# Designing an antibody Fv against Photorhabdus HigA

The target was a HigA-family addiction module antidote protein from Photorhabdus.

Target sequence: MRQAIVSHPGVMVSNMLEDLGVGVRQFAKNIGVTPATVSRFLSGKTALTPALAIQLSAALGSNPAFWMRLQTNYDLR

Starting Fv, numbered sequentially along each chain: VH: QVQLVQSGAEVKKPGASVKVSCKASGYTSTPLVLTWVRQAPGQGLEWMGWILFGYGITNYAQRLQGRVTMTTDTSTSTAYMELRSLRSDDTAVYYCARSTFFPKLRPKEEKAPWGQGTLVTVSS VL: DIQMTQSPSSLSASVGDRVTITCRASQSINNDLNWYQQKPGKAPKLLISAASRLASGVPSRFSGSGSGTDFTLTISSLQPDDFATYYCQQVNPNTSTFGQGTKLEIK

Structure prediction before any mutation:
Amino acid sequence: MRQAIVSHPGVMVSNMLEDLGVGVRQFAKNIGVTPATVSRFLSGKTALTPALAIQLSAALGSNPAFWMRLQTNYDLR
Amino acid sequence: QVQLVQSGAEVKKPGASVKVSCKASGYTSTPLVLTWVRQAPGQGLEWMGWILFGYGITNYAQRLQGRVTMTTDTSTSTAYMELRSLRSDDTAVYYCARSTFFPKLRPKEEKAPWGQGTLVTVSS
Amino acid sequence: DIQMTQSPSSLSASVGDRVTITCRASQSINNDLNWYQQKPGKAPKLLISAASRLASGVPSRFSGSGSGTDFTLTISSLQPDDFATYYCQQVNPNTSTFGQGTKLEIK
Repeated sequence: MRQAIVSHPGVMVSNMLEDLGVGVRQFAKNIGVTPATVSRFLSGKTALTPALAIQLSAALGSNPAFWMRLQTNYDLR
Repeated sequence: QVQLVQSGAEVKKPGASVKVSCKASGYTSTPLVLTWVRQAPGQGLEWMGWILFGYGITNYAQRLQGRVTMTTDTSTSTAYMELRSLRSDDTAVYYCARSTFFPKLRPKEEKAPWGQGTLVTVSS
Repeated sequence: DIQMTQSPSSLSASVGDRVTITCRASQSINNDLNWYQQKPGKAPKLLISAASRLASGVPSRFSGSGSGTDFTLTISSLQPDDFATYYCQQVNPNTSTFGQGTKLEIK
């Protein structure tokens, strides 16, 4: 039986975009960042920054503190 | 479609603990934020807290801090709510529900289901 | 905690009536408010999210409005299936609270 794995916040956002039917390019345009920035985040190569947390909150909901908690939880895994 | 099926009714004595399960069948959506809500007989709804399924992130109602623990088991698609040091005023129907925590997100094929409820009776 | 106050606590109305139920938050919650319908012996059913977004499968006679602290649920033409108890809920990743409920009874 596998134990629970603490996933990078990018995995959660990637699943949300899949459910919405929104591609990386479209999402990047919507939040005002480059597709490369979004792609690196979704693949887990870069951290969820405070700036990105603000953009994710505006685009997807919740608040920036929630998004930062996902990153903190991942960092402390 | 996601469905939430809860464990059966429980009768407990004051001071005991109860652990209610909530199995998500047909689970395909992420994120899955599960909220626990209770309703004492003849009373309104009381929010207990939420858990982000599979990520171990929780928030609990201040009144319940120290007495409640919410967990998930992704291998069985099941969430758990444990309430300890039970008192008679903990007698209620306990619900799990999929949260609308992300109001700007509309997942494909998403519904916002509630479990059927679990009656927990605390009596001496 | 944010307190949610519903009014009225109960009301009687007839089929075809326009019904409004209000909910007031003790501080601004922007549009982070849900409305639920609950019938005796059943789990609550989501009607409205984000103050005004109609949930999937909910009849268009239900509508929600408001932002900040004052919110309204409206049923434009009451149907027999609408007699129930209604709850508002402020939704916040940190904490959440429900209003006390409004029981809508047949006149």

All structures and binding effects described here were predicted by computation, not measured.

## Trial 1

Heavy-chain P31V, I57W and L105M together were predicted to impair binding relative to the starting design, the first reference. Pro31 in CDR-H1 had rested against target Met12 and Met16, Ile57 in CDR-H2 against target Arg69, Leu70 and Asn73, and Leu105 in CDR-H3 against target Met16 and Leu20. Tryptophan may have been too bulky, but the variant could not be placed reliably on the target.

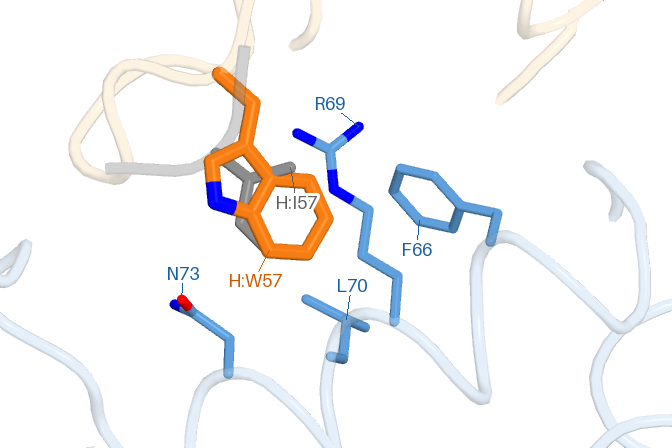
Heavy-chain I57W near target Phe66, Arg69, Leu70 and Asn73, with the old side chain gray, the new one orange and target residues blue. Dashes in these pictures mark polar contacts in a single prediction; some don't hold up in repeat predictions, and the text doesn't count them.

## Trial 2

Heavy-chain L52M, I57V and K108R gave a variant inferior by the score. Leu52 in CDR-H2 had packed against target Met12 and Phe66, while Lys108 in CDR-H3 had no lasting contact. A more flexible side chain at 52 and a shorter one at 57 might have loosened the hydrophobic fit, although the new binding geometry was uncertain.

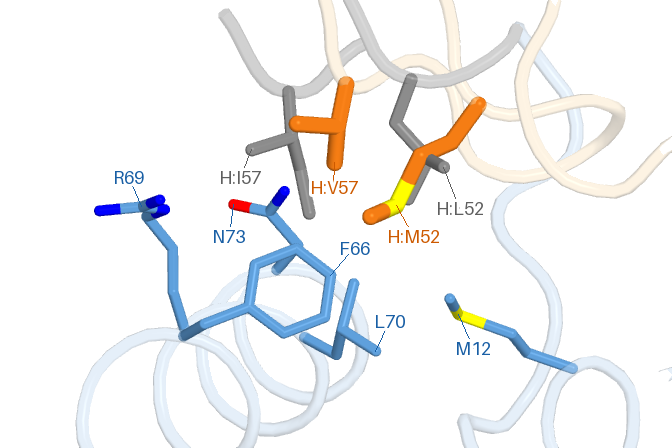
Heavy-chain L52M and I57V with target Met12, Phe66, Arg69, Leu70 and Asn73.

## Trial 3

Heavy-chain L105M with light-chain N92D and N94D was predicted to improve binding greatly, and this variant became the reference. Met105 kept leucine's partners, target Met16 and Leu20, and its unbranched chain may have fitted them more easily. Both CDR-L3 aspartates only grazed target Asn63, as the asparagines had, with Asp94 also brushing target Ala65. Such small contact changes did not explain the gain or single out one replacement.

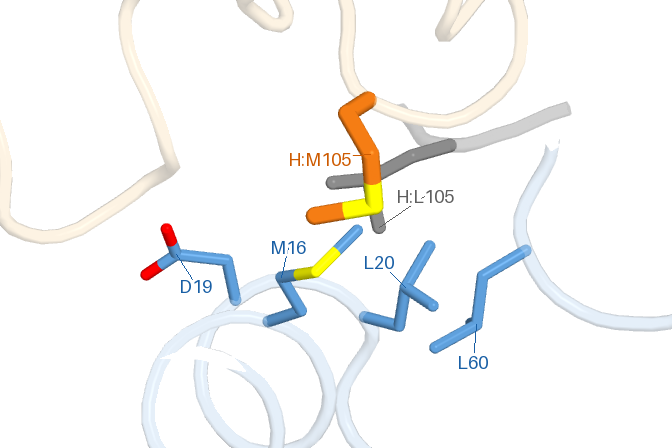
Heavy-chain L105M with target Met16, Asp19, Leu20 and Leu60.

## Trial 4

Heavy-chain Y55F, in CDR-H2, was far inferior by the score. Both rings packed against target Met12 and Leu70, so the contacts offered no explanation. Because this replacement removed only a hydroxyl, that group appeared to matter, perhaps by suiting a partly solvent-exposed position.

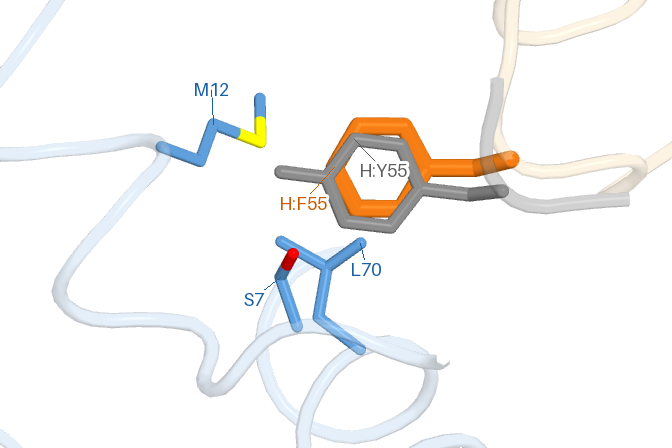
Heavy-chain Y55F with target Ser7, Met12 and Leu70.

## Trial 5

Heavy-chain S29F, K104R and M105L were predicted to impair binding severely. Ser29 in CDR-H1 had skimmed target Asn15 and Asp19, a polar surface probably ill suited to phenylalanine. Lys104 in CDR-H3 had lightly touched target Leu20 and Ala59, and M105L reversed an earlier replacement. No dependable model of the complex emerged to separate these effects.

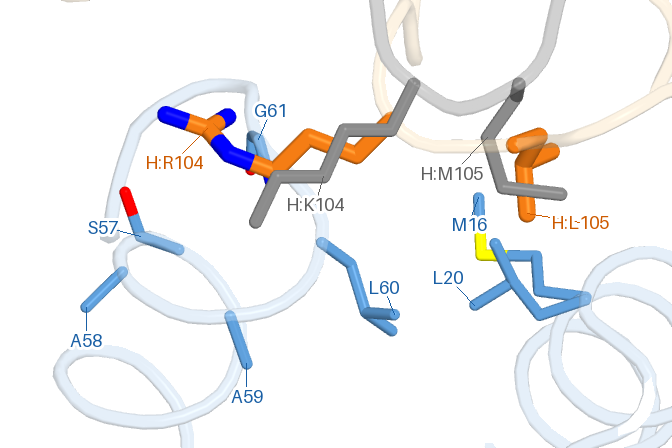
Heavy-chain K104R and M105L near target Met16, Leu20 and Ser57 through Gly61.

## Trial 6

With heavy-chain G54S, I57L and F102Y, the design was much inferior by the score. Gly54 in CDR-H2 had made no persistent contact, and I57L shifted a branch point beside target Leu70. Phe102 in CDR-H3 had nestled among target Met16, Gly61, Ser62, Phe66 and Trp67. Burying a hydroxyl in that largely nonpolar site could be costly, but the variant's placement was too uncertain to confirm this.

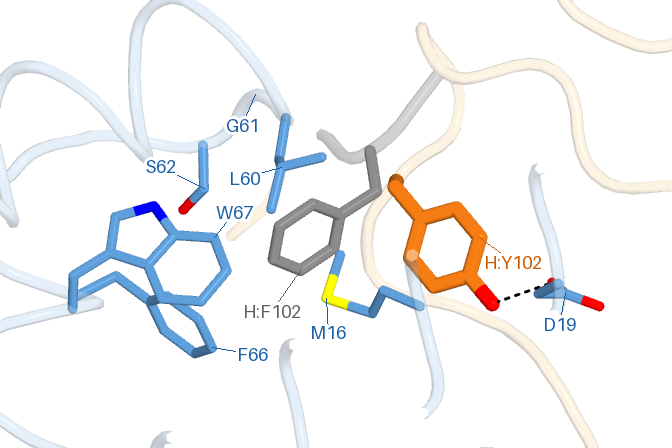
Heavy-chain F102Y with target Met16, Asp19, Leu60, Gly61, Ser62, Phe66 and Trp67.

## Trial 7

Heavy-chain W50F and F101L with light-chain D94Q were predicted to impair binding sharply. In CDR-H2, the smaller Phe50 lost tryptophan's contact with target Phe66. In CDR-H3, Phe101 had packed on target Ser62 and shared a backbone hydrogen bond with it, whereas Leu101 only grazed it. Light-chain Gln94 still brushed target Asn63, but light-chain Pro93 lost its packing there. Shrinking two aromatic residues plausibly loosened this region.

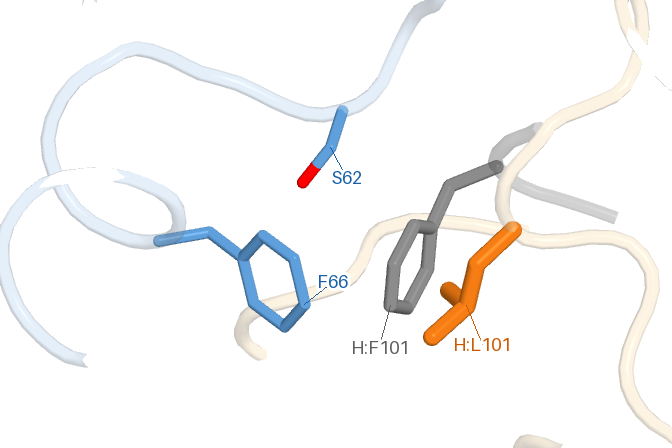
Heavy-chain F101L with target Ser62 and Phe66.

## Trial 8

Heavy-chain P31V, M105L and E109N proved far inferior by the score. Val31 retained target Met12 and Met16, Leu105 retained target Met16 and Leu20, and position 109 in CDR-H3 had no steady contact either way. Heavy-chain Tyr55 even gained target Ser7. The contacts left the decline unexplained, although losing proline's rigidity might have contributed.

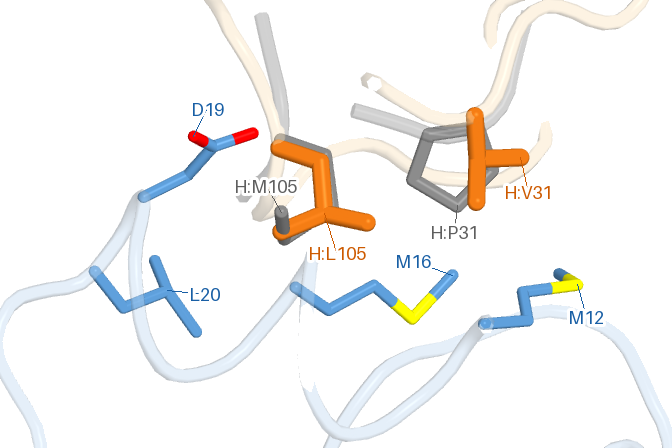
Heavy-chain M105L and P31V with target Met12, Met16, Asp19 and Leu20.

## Trial 9

Combining heavy-chain S29G, T58V and F101G was predicted to impair binding greatly, and left no trustworthy binding geometry. Thr58 in CDR-H2 had hydrogen-bonded to target Arg69 through its backbone, which valine could also do. The two glycines added flexibility, and F101G removed the ring beside target Ser62, possibly unsettling CDR-H3.

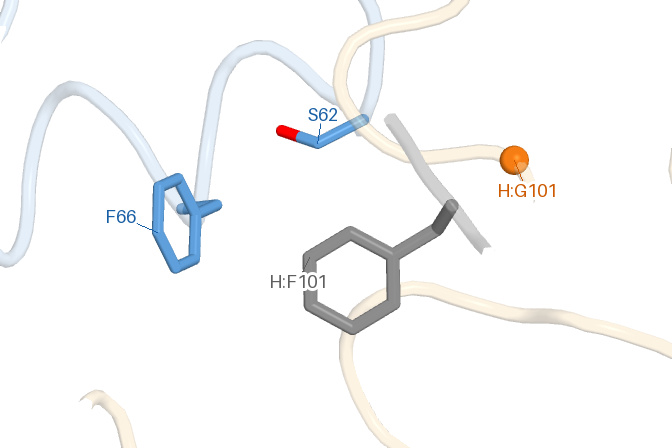
Heavy-chain F101G, overlaid on the reference pose, with target Ser62 and Phe66.

## Trial 10

Heavy-chain S29P and T58V with light-chain P93E made the design markedly inferior by the score. Pro29 only brushed target Asp19, and Val58 preserved the backbone bond to target Arg69. In CDR-L3, Glu93 kept proline's contact with target Ser62 but lost Asn63. Heavy-chain Phe101 lost its backbone bond to target Ser62, while heavy-chain Tyr55 gained one to target Asn73. A flexible, charged residue at 93 may have disturbed the fit around this target loop.

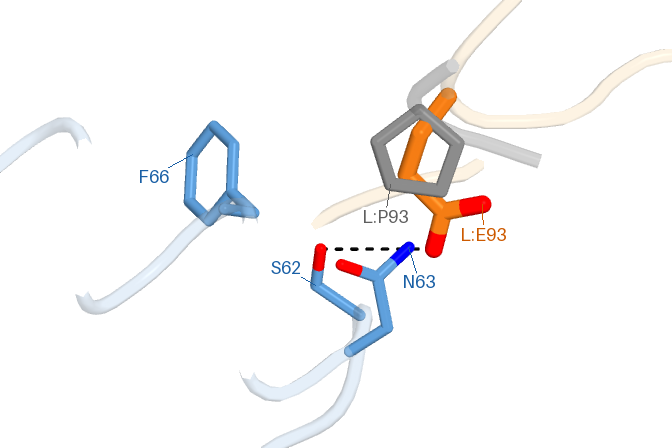
Light-chain P93E with target Ser62, Asn63 and Phe66.

## Trial 11

Light-chain A55Q was predicted to improve binding and was carried into a new reference. This CDR-L2 position made no steady target contact as alanine or glutamine, so direct contacts could not explain the benefit. An indirect effect on the neighboring CDR-H3 loop or on chain pairing was possible.

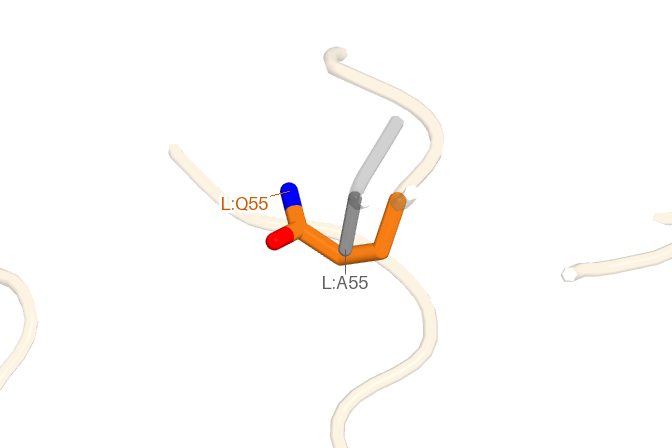
Light-chain A55Q, with no target residue close enough to be drawn.

## Trial 12

Heavy-chain F101W was about level by the score, so the reference stayed. Tryptophan packed against target Ser62 and Phe66, as phenylalanine did in this reference, but lacked the backbone hydrogen bond to Ser62. The site apparently accommodated a larger aromatic ring without rewarding it.

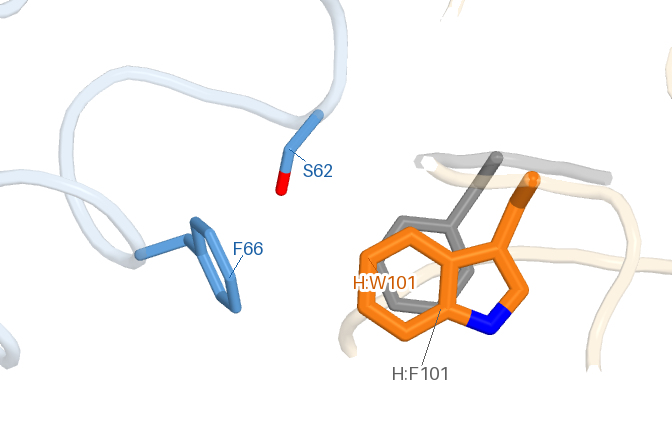
Heavy-chain F101W with target Ser62 and Phe66.

## Trial 13

Heavy-chain P31A and F101W with light-chain D32N were predicted to impair binding substantially. Ala31 kept target Met12 but lost Met16, Trp101 again lacked the bond to target Ser62, and Asn32 in CDR-L1, like aspartate, had no steady contact. Heavy-chain Lys104 lost a backbone bond to target Leu60, and light-chain Pro93 and Asp94 lost their packing and hydrogen bond, respectively, to target Asn63. Gains elsewhere, including a salt bridge from heavy-chain Arg98 to target Asp19, evidently did not compensate.

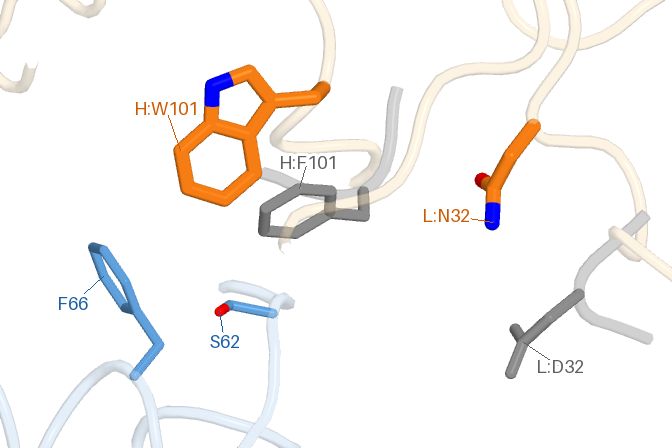
Heavy-chain F101W and light-chain D32N with target Ser62 and Phe66.

## Trial 14

Heavy-chain F102Y and M105V with light-chain P93L were far inferior by the score, with no reliable placement on the target. Phe102 had been enclosed by its earlier partners plus target Met12 and Leu60, whereas Met105 only skimmed target Leu20 in this reference. The added hydroxyl was again a suspect, as was losing the rigid proline against target Ser62 and Asn63.

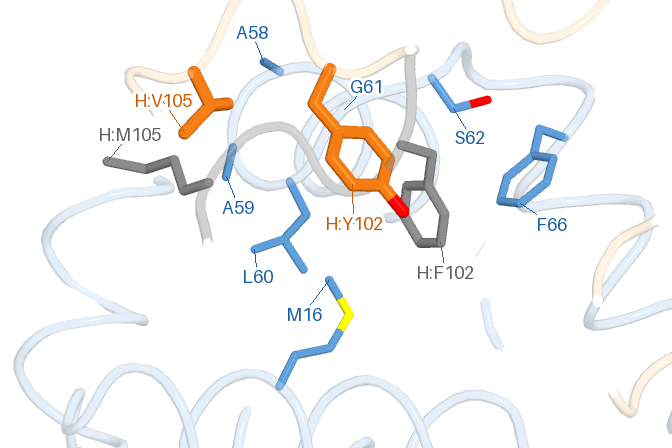
Heavy-chain F102Y and M105V, overlaid on the reference pose, with target Met16, Ala58 through Ser62, and Phe66.

## Trial 15

Heavy-chain W50N and Y55E with light-chain D94F were predicted to impair binding heavily. The heavy-chain replacements put polar or charged groups where rings had covered target Phe66, Met12 and Leu70. Phenylalanine at 94 could not reproduce aspartate's hydrogen bond to target Asn63. Each was a plausible chemical mismatch, though the resulting complex was poorly defined.

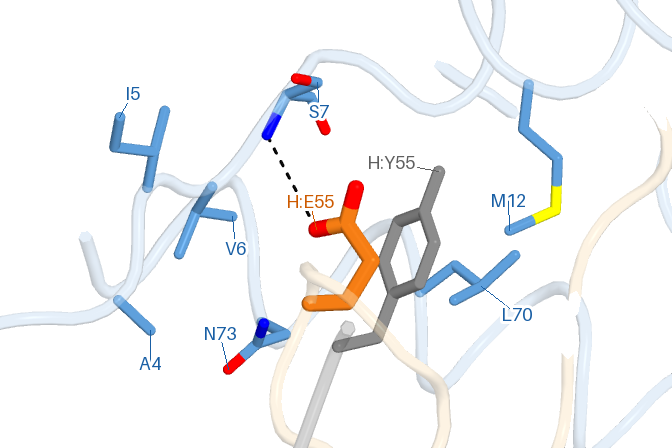
Heavy-chain Y55E with target Ala4 through Ser7, Met12, Leu70 and Asn73.

## Trial 16

Heavy-chain T30I, F102Y and K104F yielded a design greatly inferior by the score, whose position on the target was unresolved. Thr30 in CDR-H1 had hydrogen-bonded to target Asp19 through both backbone and side chain. Lys104 had bonded to the backbone of target Ala58 and Leu60. Both hydrophobic replacements removed side-chain hydrogen-bond donors. F102Y had now appeared in three much poorer variants, but never alone.

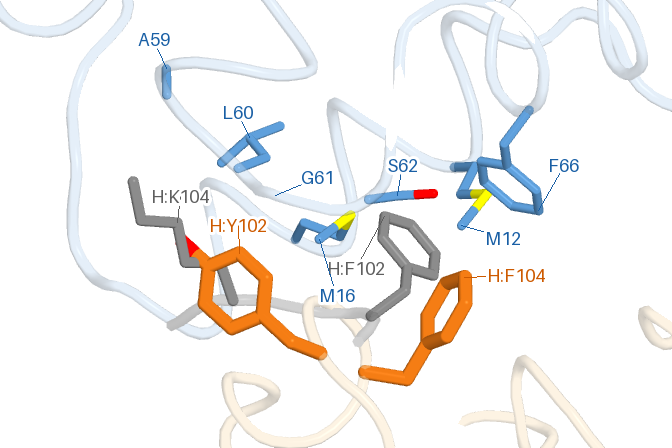
Heavy-chain F102Y and K104F with target Met12, Met16, Ala59 through Ser62, and Phe66.

## Trial 17

Heavy-chain F101W with light-chain D32N and V91D was predicted to improve binding, and the variant became the reference. Trp101 packed on target Ser62 and Phe66, this time keeping the backbone bond. Neither Asn32 nor Asp91 in CDR-L3 made steady contact. In the heavy chain, Met105 regained target Met16, Leu52 took up target Met12 as Phe102 released it, and Lys104 traded its earlier bonds for one to the backbone of target Ala59.

Since F101W alone had been neutral, the light-chain replacements probably contributed indirectly. Trial 13 had differed only by carrying P31A instead of V91D, suggesting that heavy-chain Pro31, light-chain Asp91 or both mattered.

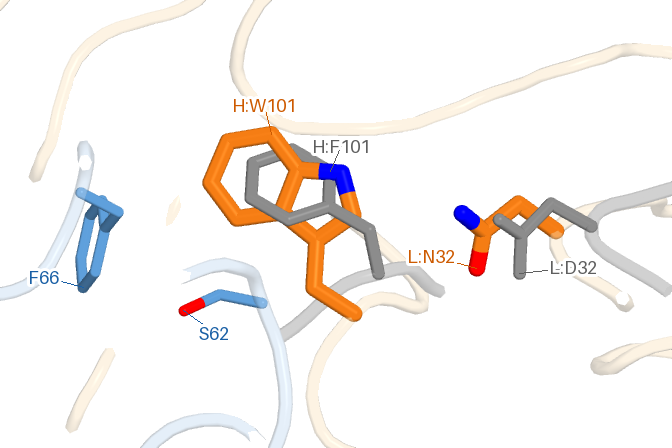
Heavy-chain F101W and light-chain D32N with target Ser62 and Phe66.

## Trial 18

Heavy-chain F102I, K104R and M105P were predicted to impair binding drastically. Ile102 kept only target Phe66, losing Met16, Gly61, Ser62 and Trp67. Arg104 lost the bond to target Ala59 and merely brushed Leu20. Pro105 kept target Asp19 but gave up Met16 and Leu20. Much of the CDR-H3 interface disappeared, probably because the shorter side chains could not fill the site and proline constrained the loop.

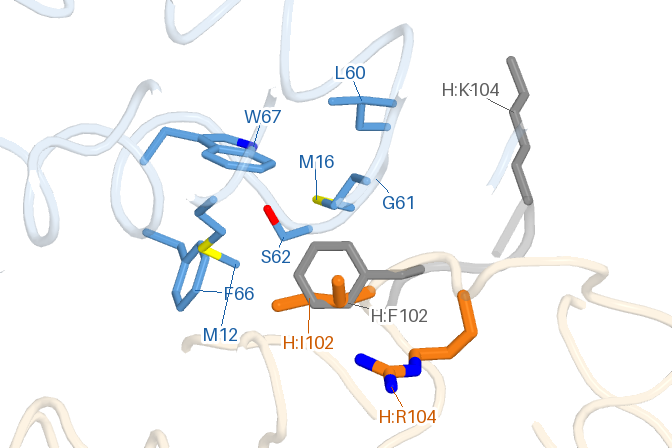
Heavy-chain F102I and K104R with target Met12, Met16, Leu60 through Ser62, Phe66 and Trp67.

## What the target asked of a binder

The best design came from trial 17 and was far superior to the start by the score, with a confidently modelled interface. It carried heavy-chain F101W and L105M, and light-chain D32N, A55Q, V91D, N92D and N94D.

Final sequence: VH: QVQLVQSGAEVKKPGASVKVSCKASGYTSTPLVLTWVRQAPGQGLEWMGWILFGYGITNYAQRLQGRVTMTTDTSTSTAYMELRSLRSDDTAVYYCARSTWFPKMRPKEEKAPWGQGTLVTVSS VL: DIQMTQSPSSLSASVGDRVTITCRASQSINNNLNWYQQKPGKAPKLLISAASRLQSGVPSRFSGSGSGTDFTLTISSLQPDDFATYYCQQDDPDTSTFGQGTKLEIK

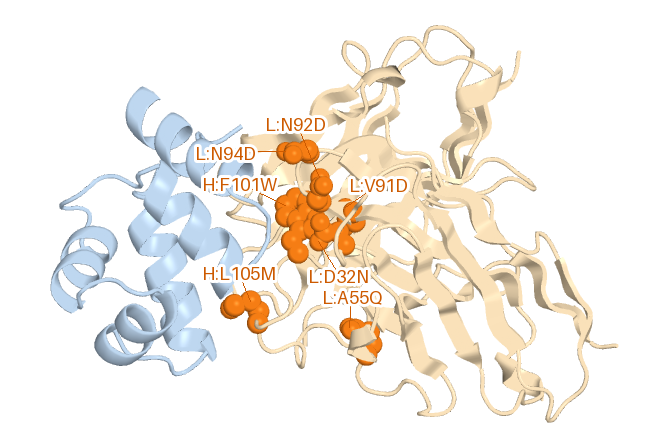
The final complex, with the target pale blue, the binder pale orange and side chains differing from the start as orange spheres.

The predictions favored covering the target's hydrophobic helical surface with closely fitting heavy-chain side chains. Phe102 made the broadest contact, between target Met16, Phe66 and Trp67. Trp50 and a phenylalanine or tryptophan at 101 also met target Phe66. Rigid Pro31 and aliphatic Leu52 covered target Met12, Ile57 lay against target Leu70, and flexible Met105 against target Met16 and Leu20. Position 55 preferred tyrosine, hydroxyl included.

Around that core, the models favored hydrogen bonds from the heavy-chain backbone at 58 and 101 to target Arg69 and Ser62, from heavy-chain Lys104 to the target backbone near Ala59, and from light-chain Asp94 to target Asn63, with light-chain Pro93 packed alongside. Light-chain Gln55 helped without steady target contact.

The predictions argued against shrinking the interface aromatics, adding a hydroxyl at heavy-chain 102, placing charge on the hydrophobic patch, and replacing heavy-chain Lys104 or either contact proline. Those warnings rested on combined replacements, so the firmest single lesson on what to avoid was removing the hydroxyl of heavy-chain Tyr55.